# Nanobody variants against a DUF1905 domain-containing protein

The starting design is a nanobody modelled against a DUF1905 domain-containing protein from Actinomycetota.

Target: MEHEFEFDAQLRLWDARKSDSWTFADLPTSVADEIADLAEGVARGFGSVRVEVTIGTSTWRTSIFPGATTYVLPVKAAVRRAQGVEAGDVARVRLGLVDV

Starting design: DVQLVESGGGLVQPGGSLRLSCAASGFTDLIFAEGWFRQAPGKEREFIGAIYVFGGYRFYAVSEWGRFTISRDNSKNTLYLQMNSLRPEDTAVYYCAALTMNDDDEEDFSEYWGQGTLVTVSS

This is the structural model for those sequences.
Amino acid sequence: MEHEFEFDAQLRLWDARKSDSWTFADLPTSVADEIADLAEGVARGFGSVRVEVTIGTSTWRTSIFPGATTYVLPVKAAVRRAQGVEAGDVARVRLGLVDV
Amino acid sequence: DVQLVESGGGLVQPGGSLRLSCAASGFTDLIFAEGWFRQAPGKEREFIGAIYVFGGYRFYAVSEWGRFTISRDNSKNTLYLQMNSLRPEDTAVYYCAALTMNDDDEEDFSEYWGQGTLVTVSS
């Protein structure tokens, strides 16, 4: 990975009114600003950027999406189960850009 | 599946305004995000902006902030693009798109696209 980032992020529910809602992490704005610069001209549909993400012992590929103030990272159920994390927890995230 | 139908395109003078509509039907409960794109002749498709359907969040491509506003009428399951202060370089086919995401451990998103509506800005 040519560009890798490491940060702490709090996991949150997409819609806090629904218990079965998707879980996301917000990227720190400084990291999101760097990614936006690097992804200029190569962003995919919906402004998404392909990434490889590591939390604990889980590594997977997904996309981050531009949110209201920063990129948002979906954290799938399989990873949450494997790492014992849930919405409200803080996770240490390693994130590398794919195809940048 | 999800089906999207755009409407509202047409010919408009520079400086004018136009509102595009995108009606969604089908399995719309799975929609994570809905957005607008455009493609001018000879250019790559360009992201304009989107709304997260579940969270009510909105986000925009930076270059289109201020002149274009995206909104949604949930009762009509319809996404809108309000375009103001139009310029000839805004001439393009405008597309509505939706992303769906599985709640389980699905890694990929499914994309659904409308057929597009032509906007021509010319004096």

Nothing here is measured: the structures are predicted, and each outcome comes from comparing the computed interfaces. Residues are numbered sequentially along each chain, not by an antibody scheme.

The binder sits on a largely aromatic surface. Its framework residues F37 and F47, with A33, A50, A97 and L99, surround F46 in a target loop. Binder F32, Y52, L99 and F109 meet F65 on a target strand, while binder F54 lies against target W14 and W22. In CDR3, M101 also touches target W22, and an acidic stretch reaches toward target K76 and the helix after it.

Each mutant is built on, and compared with, the best design so far, called the incumbent.

## 1. L99F/D103S

L99F/D103S, in CDR3, is predicted to be harmful. In the incumbent, L99 rests against target F46 and F65, and D103 only grazes target W22 and A77. The mutant cannot be placed reliably. A phenyl ring may crowd the space that leucine fills, but neither change is isolated.

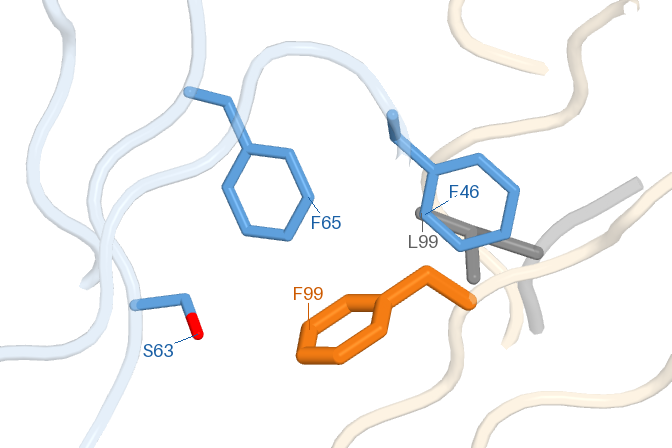
L99F beside target F46, S63 and F65, with the old side chain gray, the new one orange and target residues blue. Only one of the repeated predictions is pictured each time, with dashes for its possible hydrogen bonds; the text goes by what most predictions agree on, which may be fewer bonds.

## 2. Y52V/F59V

The CDR2 pair Y52V/F59V is predicted to be harmless, and the incumbent stays. Valine at 52 gives up tyrosine's contacts with target W14 and F65 and its hydrogen bond to the P66 backbone, while V59 still reaches target P66. Neither ring seems essential in this design.

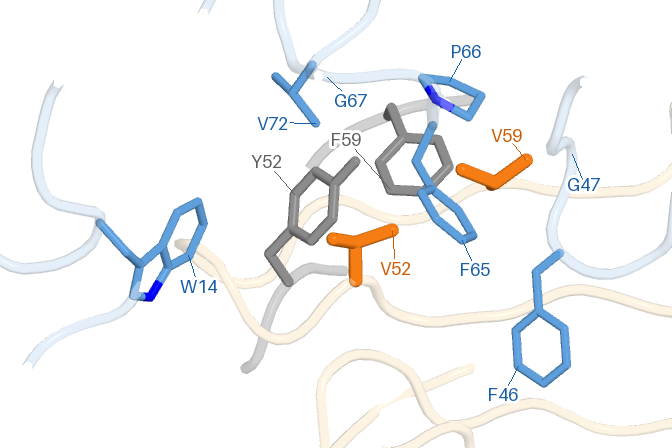
Y52V/F59V near target W14, F46, F65 and P66.

## 3. M101R/D103E

M101R/D103E leaves predicted binding about level and is not kept. The binder shifts, with R101 touching target W14 as well as W22, and E103 finding no lasting partner. Arginine's long aliphatic stem may stand in for methionine.

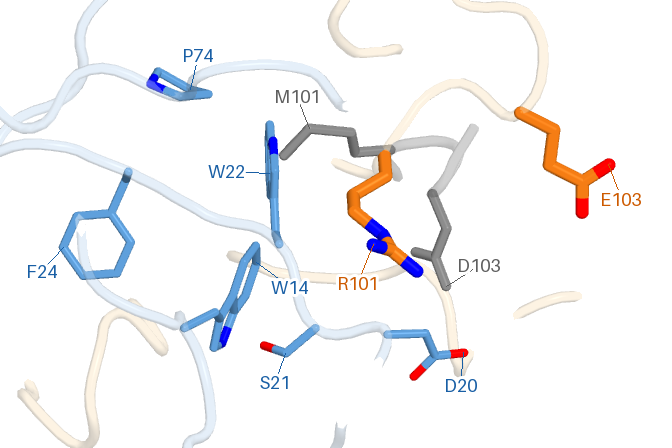
M101R/D103E near target W14, W22 and P74.

## 4. M101Y

M101Y is a better predicted binder and becomes the incumbent. Tyrosine keeps methionine's contact with target W22 and adds P74, both good partners for a flat ring. The binder also repositions, so that its D103 meets target K76 and hydrogen-bonds to the A77 backbone. The benefit may come from both the ring and this reseating of CDR3.

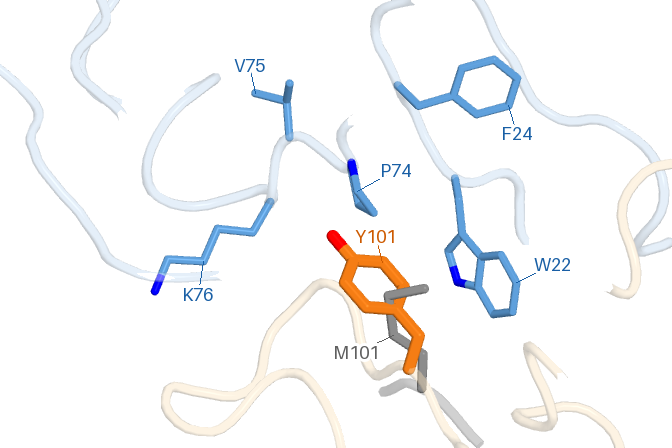
M101Y among target W22, F24 and P74.

## 5. D103E

D103E is predicted to be neutral, so aspartate stays. Glutamate preserves the salt bridge to target R80, the contacts with K76 and A77, and the backbone-to-backbone bond with A77. Contact with target W22, another bond to A77 and binder D104's salt bridge to target R81 all go, at no evident cost.

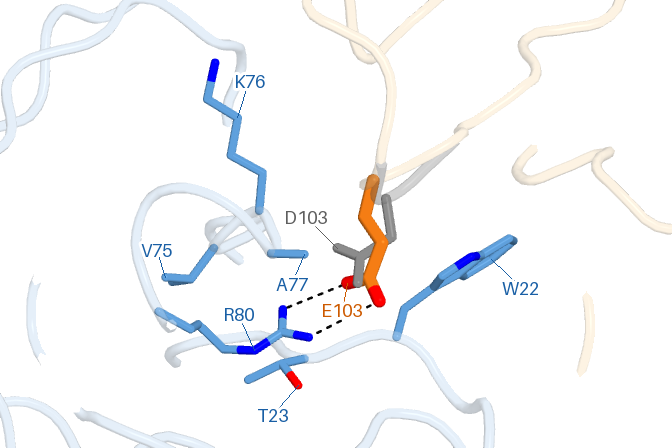
D103E beside target W22, K76, A77 and R80.

## 6. D103Q

D103Q gives a poorer predicted binder. Glutamine leaves target K76, A77 and R80, staying on W22 and bonding to the D20 backbone, and binder D104 again loses target R81. Since glutamine is nearly the shape of the tolerated glutamate, the negative charge is probably what suits this basic patch.

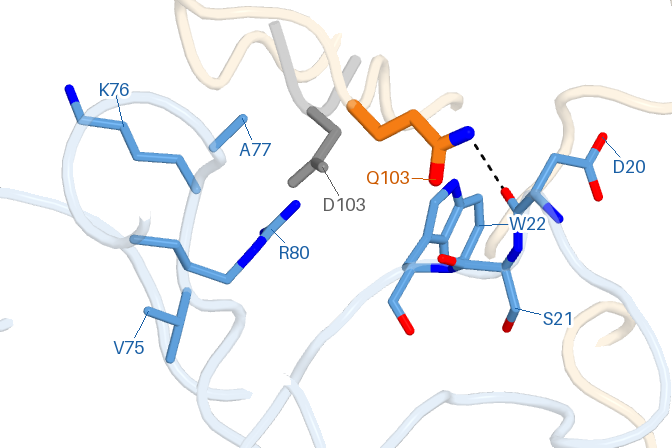
D103Q with target D20, W22, A77 and R80.

## 7. F54R/Y101P

F54R/Y101P is predicted to be very harmful. In CDR2, R54 keeps target W14 and adds W22, but brings a positive charge near target K18. P101 retains target W22 and loses P74, and as the binder shifts, its D103 comes away from target K76 and A77. Repulsion and the missing rings could each contribute.

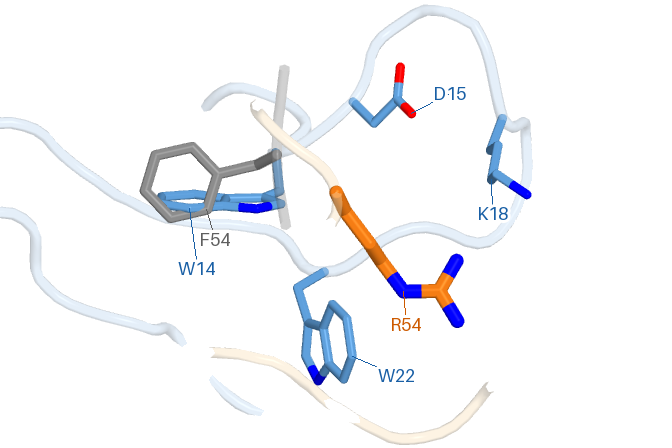
F54R near target W14, K18 and W22, with the old binder superposed on the new pose.

## 8. I31A/Y52F

I31A/Y52F is predicted to be helpful, and both changes carry forward. Position 31, in CDR1, only brushes target W22 before and after. F52 stays against target F65 and P66 but lacks tyrosine's hydrogen bond to the F46 backbone. Binder D29 gains a salt bridge to target R17 and a bond to the S19 backbone, so CDR1 may be settling closer, through either change or both.

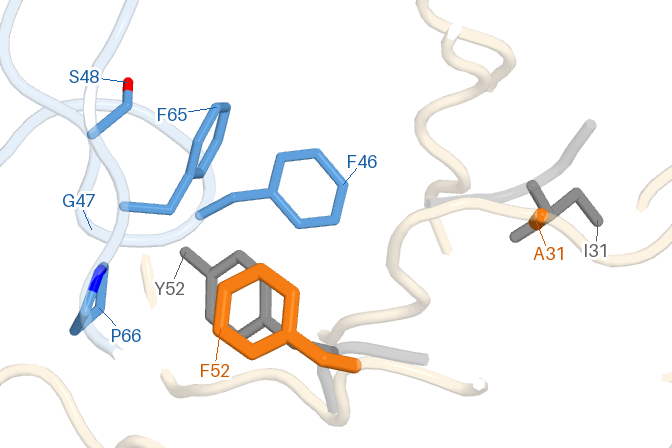
I31A/Y52F with target F46, F65 and P66.

## 9. D103T/F109Y

D103T/F109Y is a much poorer predicted binder. Y109 keeps target F65 and adds a hydrogen bond to S63, but T103 holds none of aspartate's contacts with target K76, A77 and R80. The binder moves, and its D29 loses target R17. Removing the acid is a likely cause, although F109Y may share the blame.

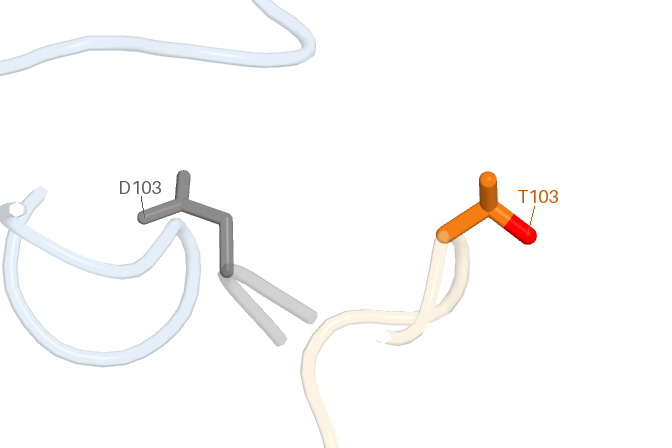
D103T, with the old binder superposed on the new pose and no target residue close enough to draw.

## 10. Y101R

The single change Y101R is predicted to be harmful. Arginine touches target W22 but not P74, and binder D29 lets go of target R17 and S19. New links from binder V53 to target W14 and binder D108 to target R50 do not compensate. Like methionine, arginine seems to fill this site less well than a ring.

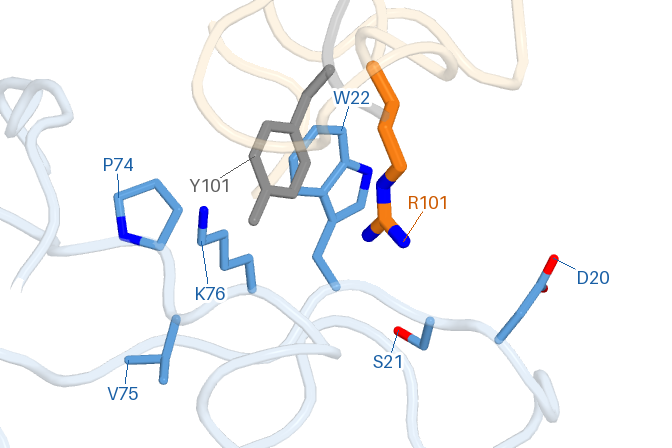
Y101R beside target W22, P74 and K76.

## 11. L30N/Y101P

With L30N/Y101P, the design is a poorer predicted binder. L30 lies against target R17 and bonds to it through its own backbone, whereas N30 hardly reaches it. P101 loses target P74 and has no backbone NH to donate. Binder D108 gains a salt bridge to target K76, but both altered loops appear to give up useful packing.

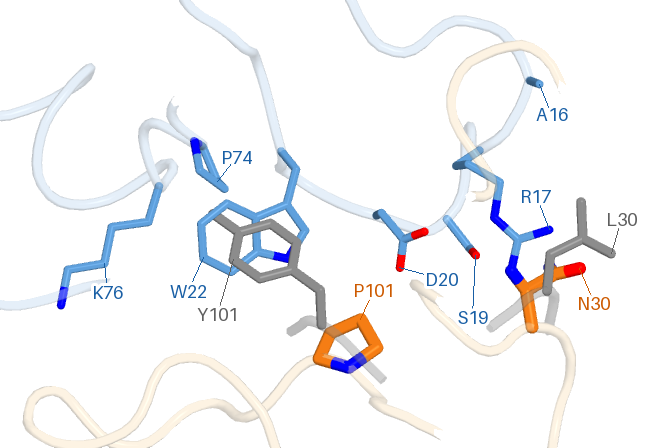
L30N/Y101P with target R17, W22 and P74.

## 12. F52Y/D103E

F52Y/D103E is predicted to be harmless, and is not adopted. Y52 adds contact with target W14 and a bond to the P66 backbone, while E103 maintains the salt bridge to target R80. Binder D29 and L30 lose some contacts with target R17 and S19, so loosening CDR1 does not always bring a net penalty.

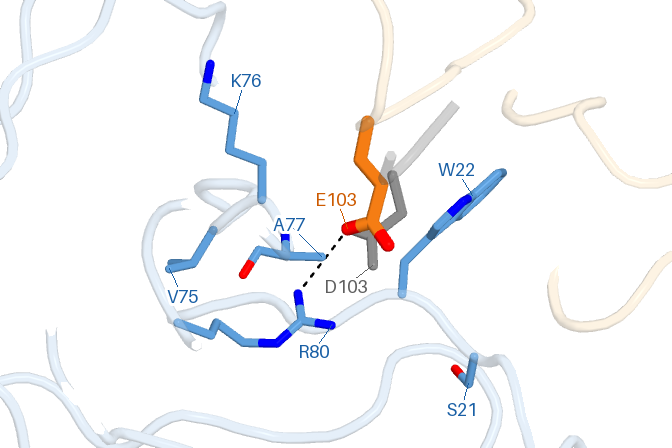
D103E near target K76, A77 and R80.

## 13. A98P

A98P, at the base of CDR3, is predicted to be severely harmful. Alanine only skims target F46, and the mutant has no reliable placement to inspect. Proline may distort the backbone that presents the neighbouring A97 and L99 to target F46.

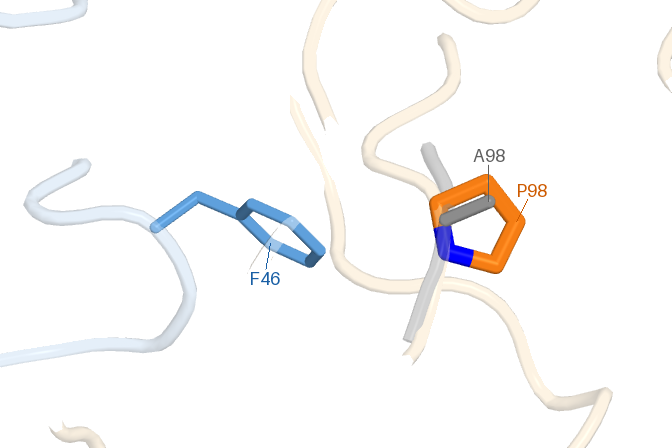
A98P near target F46, with the mutant superposed on the earlier design's pose.

## 14. Y57I

Y57I, in CDR2, makes a poorer predicted binder. Tyrosine lies over target G67 and A68, while isoleucine finds no stable contact, and binder D29 loses target R17. A broad ring probably covers this loop of small residues better than a shorter, branched chain.

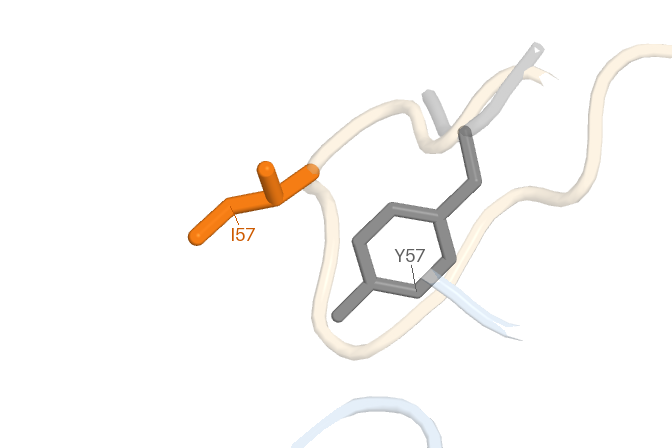
Y57I, with the old binder overlaid on the new pose and no target residue within drawing range.

## 15. F52Y/D103V

F52Y/D103V is a far poorer predicted binder. In a shifted pose, Y52 trades target F65 for F46, and V103 touches W22 instead of the target's K76, A77 and R80. Because F52Y is tolerated alongside glutamate at 103, the uncharged valine is the likelier cause.

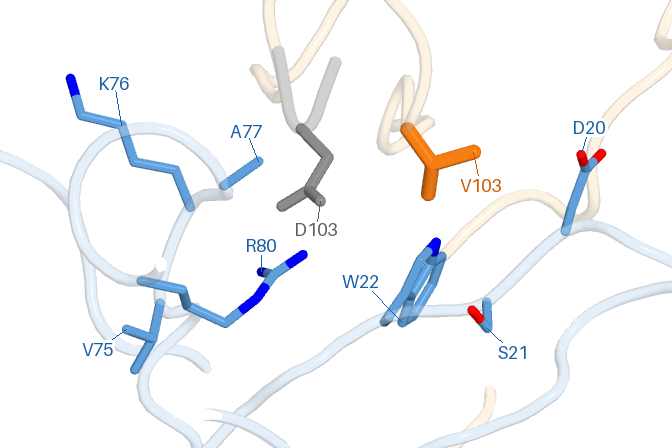
D103V among target W22, K76, A77 and R80.

## 16. Y57L/D103Y

Y57L/D103Y is predicted to be strongly harmful. L57 leaves target G67 and A68, and Y103 merely grazes target S21, with the R80 salt bridge gone and the binder displaced. Other single changes at each position are already unfavourable, so both plausibly contribute.

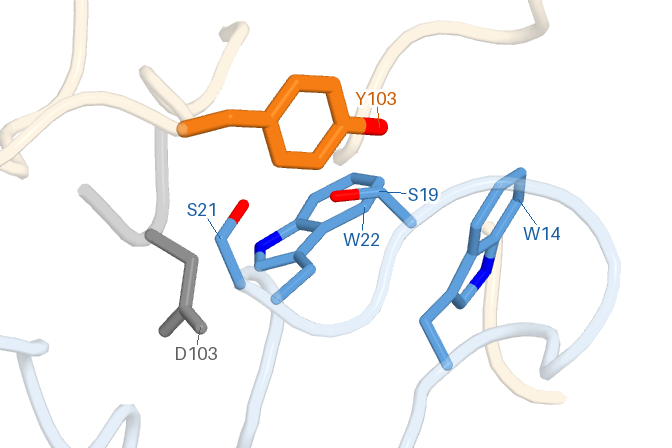
D103Y near target S19, S21 and W22, with the old binder superposed on the new pose.

## 17. V53Y/D104N

V53Y/D104N is predicted to be helpful and becomes the incumbent. The direct contacts do not explain why: Y53 just brushes target W14, where valine had no steady partner, and N104 gives up the salt bridge to target R81. The gain may be indirect, since binder L30 now meets target A16, and binder F54 and Y57 form hydrogen bonds to target W14 and P66, respectively.

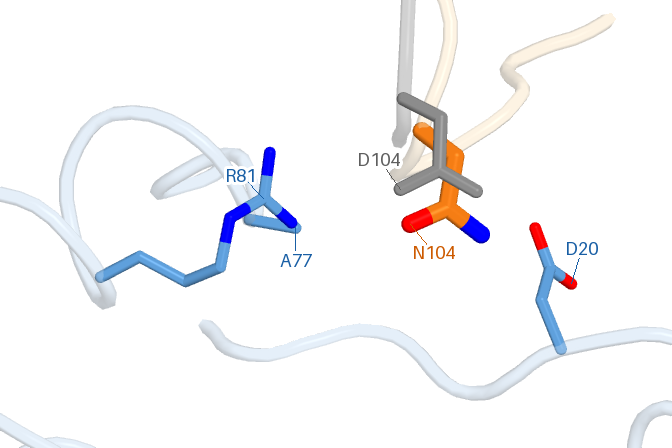
D104N beside target D20, A77 and R81.

## 18. A98V

A98V yields a poorer predicted binder. Valine, like alanine, scarcely touches target F46, so local contacts offer no explanation. Elsewhere, binder F109 gains target P74, while binder D29 loses hydrogen bonds to target K18 and S19. Extra bulk at the base of CDR3 may alter how the loops sit.

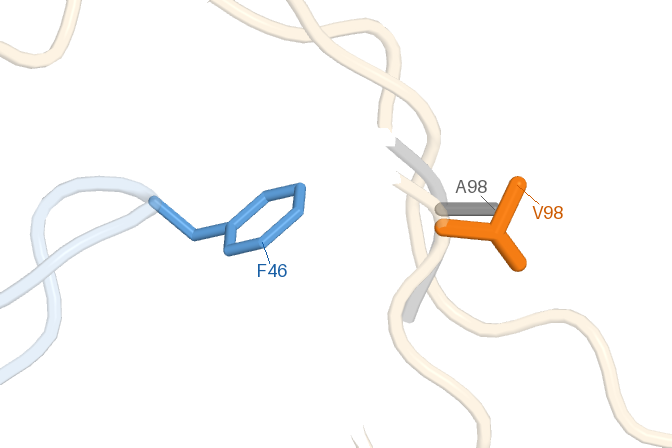
A98V next to target F46.

## What this target wants from a binder

The best design overall carries I31A/Y52F/V53Y/M101Y/D104N. It is a far better predicted binder than the start, with a confidently modelled interface.

Final design: DVQLVESGGGLVQPGGSLRLSCAASGFTDLAFAEGWFRQAPGKEREFIGAIFYFGGYRFYAVSEWGRFTISRDNSKNTLYLQMNSLRPEDTAVYYCAALTYNDNDEEDFSEYWGQGTLVTVSS

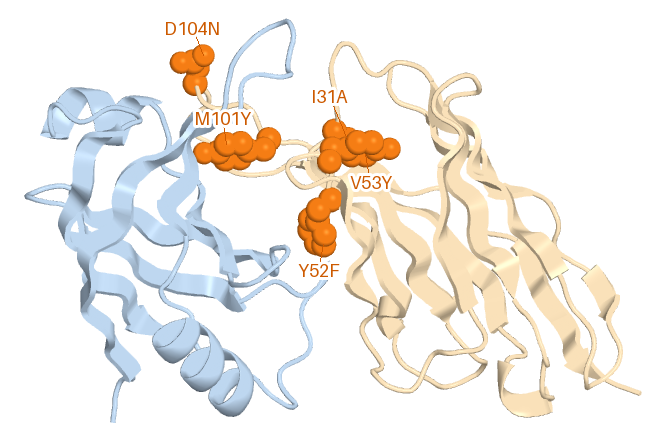
The whole final complex, with the target pale blue, the binder pale orange and side chains that differ from the start as orange spheres.

The predictions favor a broad hydrophobic face. Binder F37, F47, F52 and L99, with small alanines at 33, 50 and 97, enclose target F46, while binder F32, F52, L99 and F109 cover target F65. Binder F54 lies against target W14, W22, F24 and V72. Most of these roles rest on the modelled structure, but single changes support tyrosine at 101, spanning target W22 and P74, and at 57, over target G67 and A68. Position 52 appears more forgiving.

Around that face, the predictions favor acids placed against the target's arginines. The clearest case is binder position 103, where aspartate or glutamate pairs with target R80 and bonds to the A77 backbone. Binder D29 and D108 pair with target R17 and R50, though neither is varied. Not every salt bridge is needed, as the best design does without the one from position 104.

The predictions disfavor an uncharged residue at 103, proline or arginine in place of Y101, aliphatic replacements for Y57, and proline or valine in place of A98, which matters despite hardly touching the target. A positive charge near target K18 is also suspect, although that evidence comes only from a double mutant.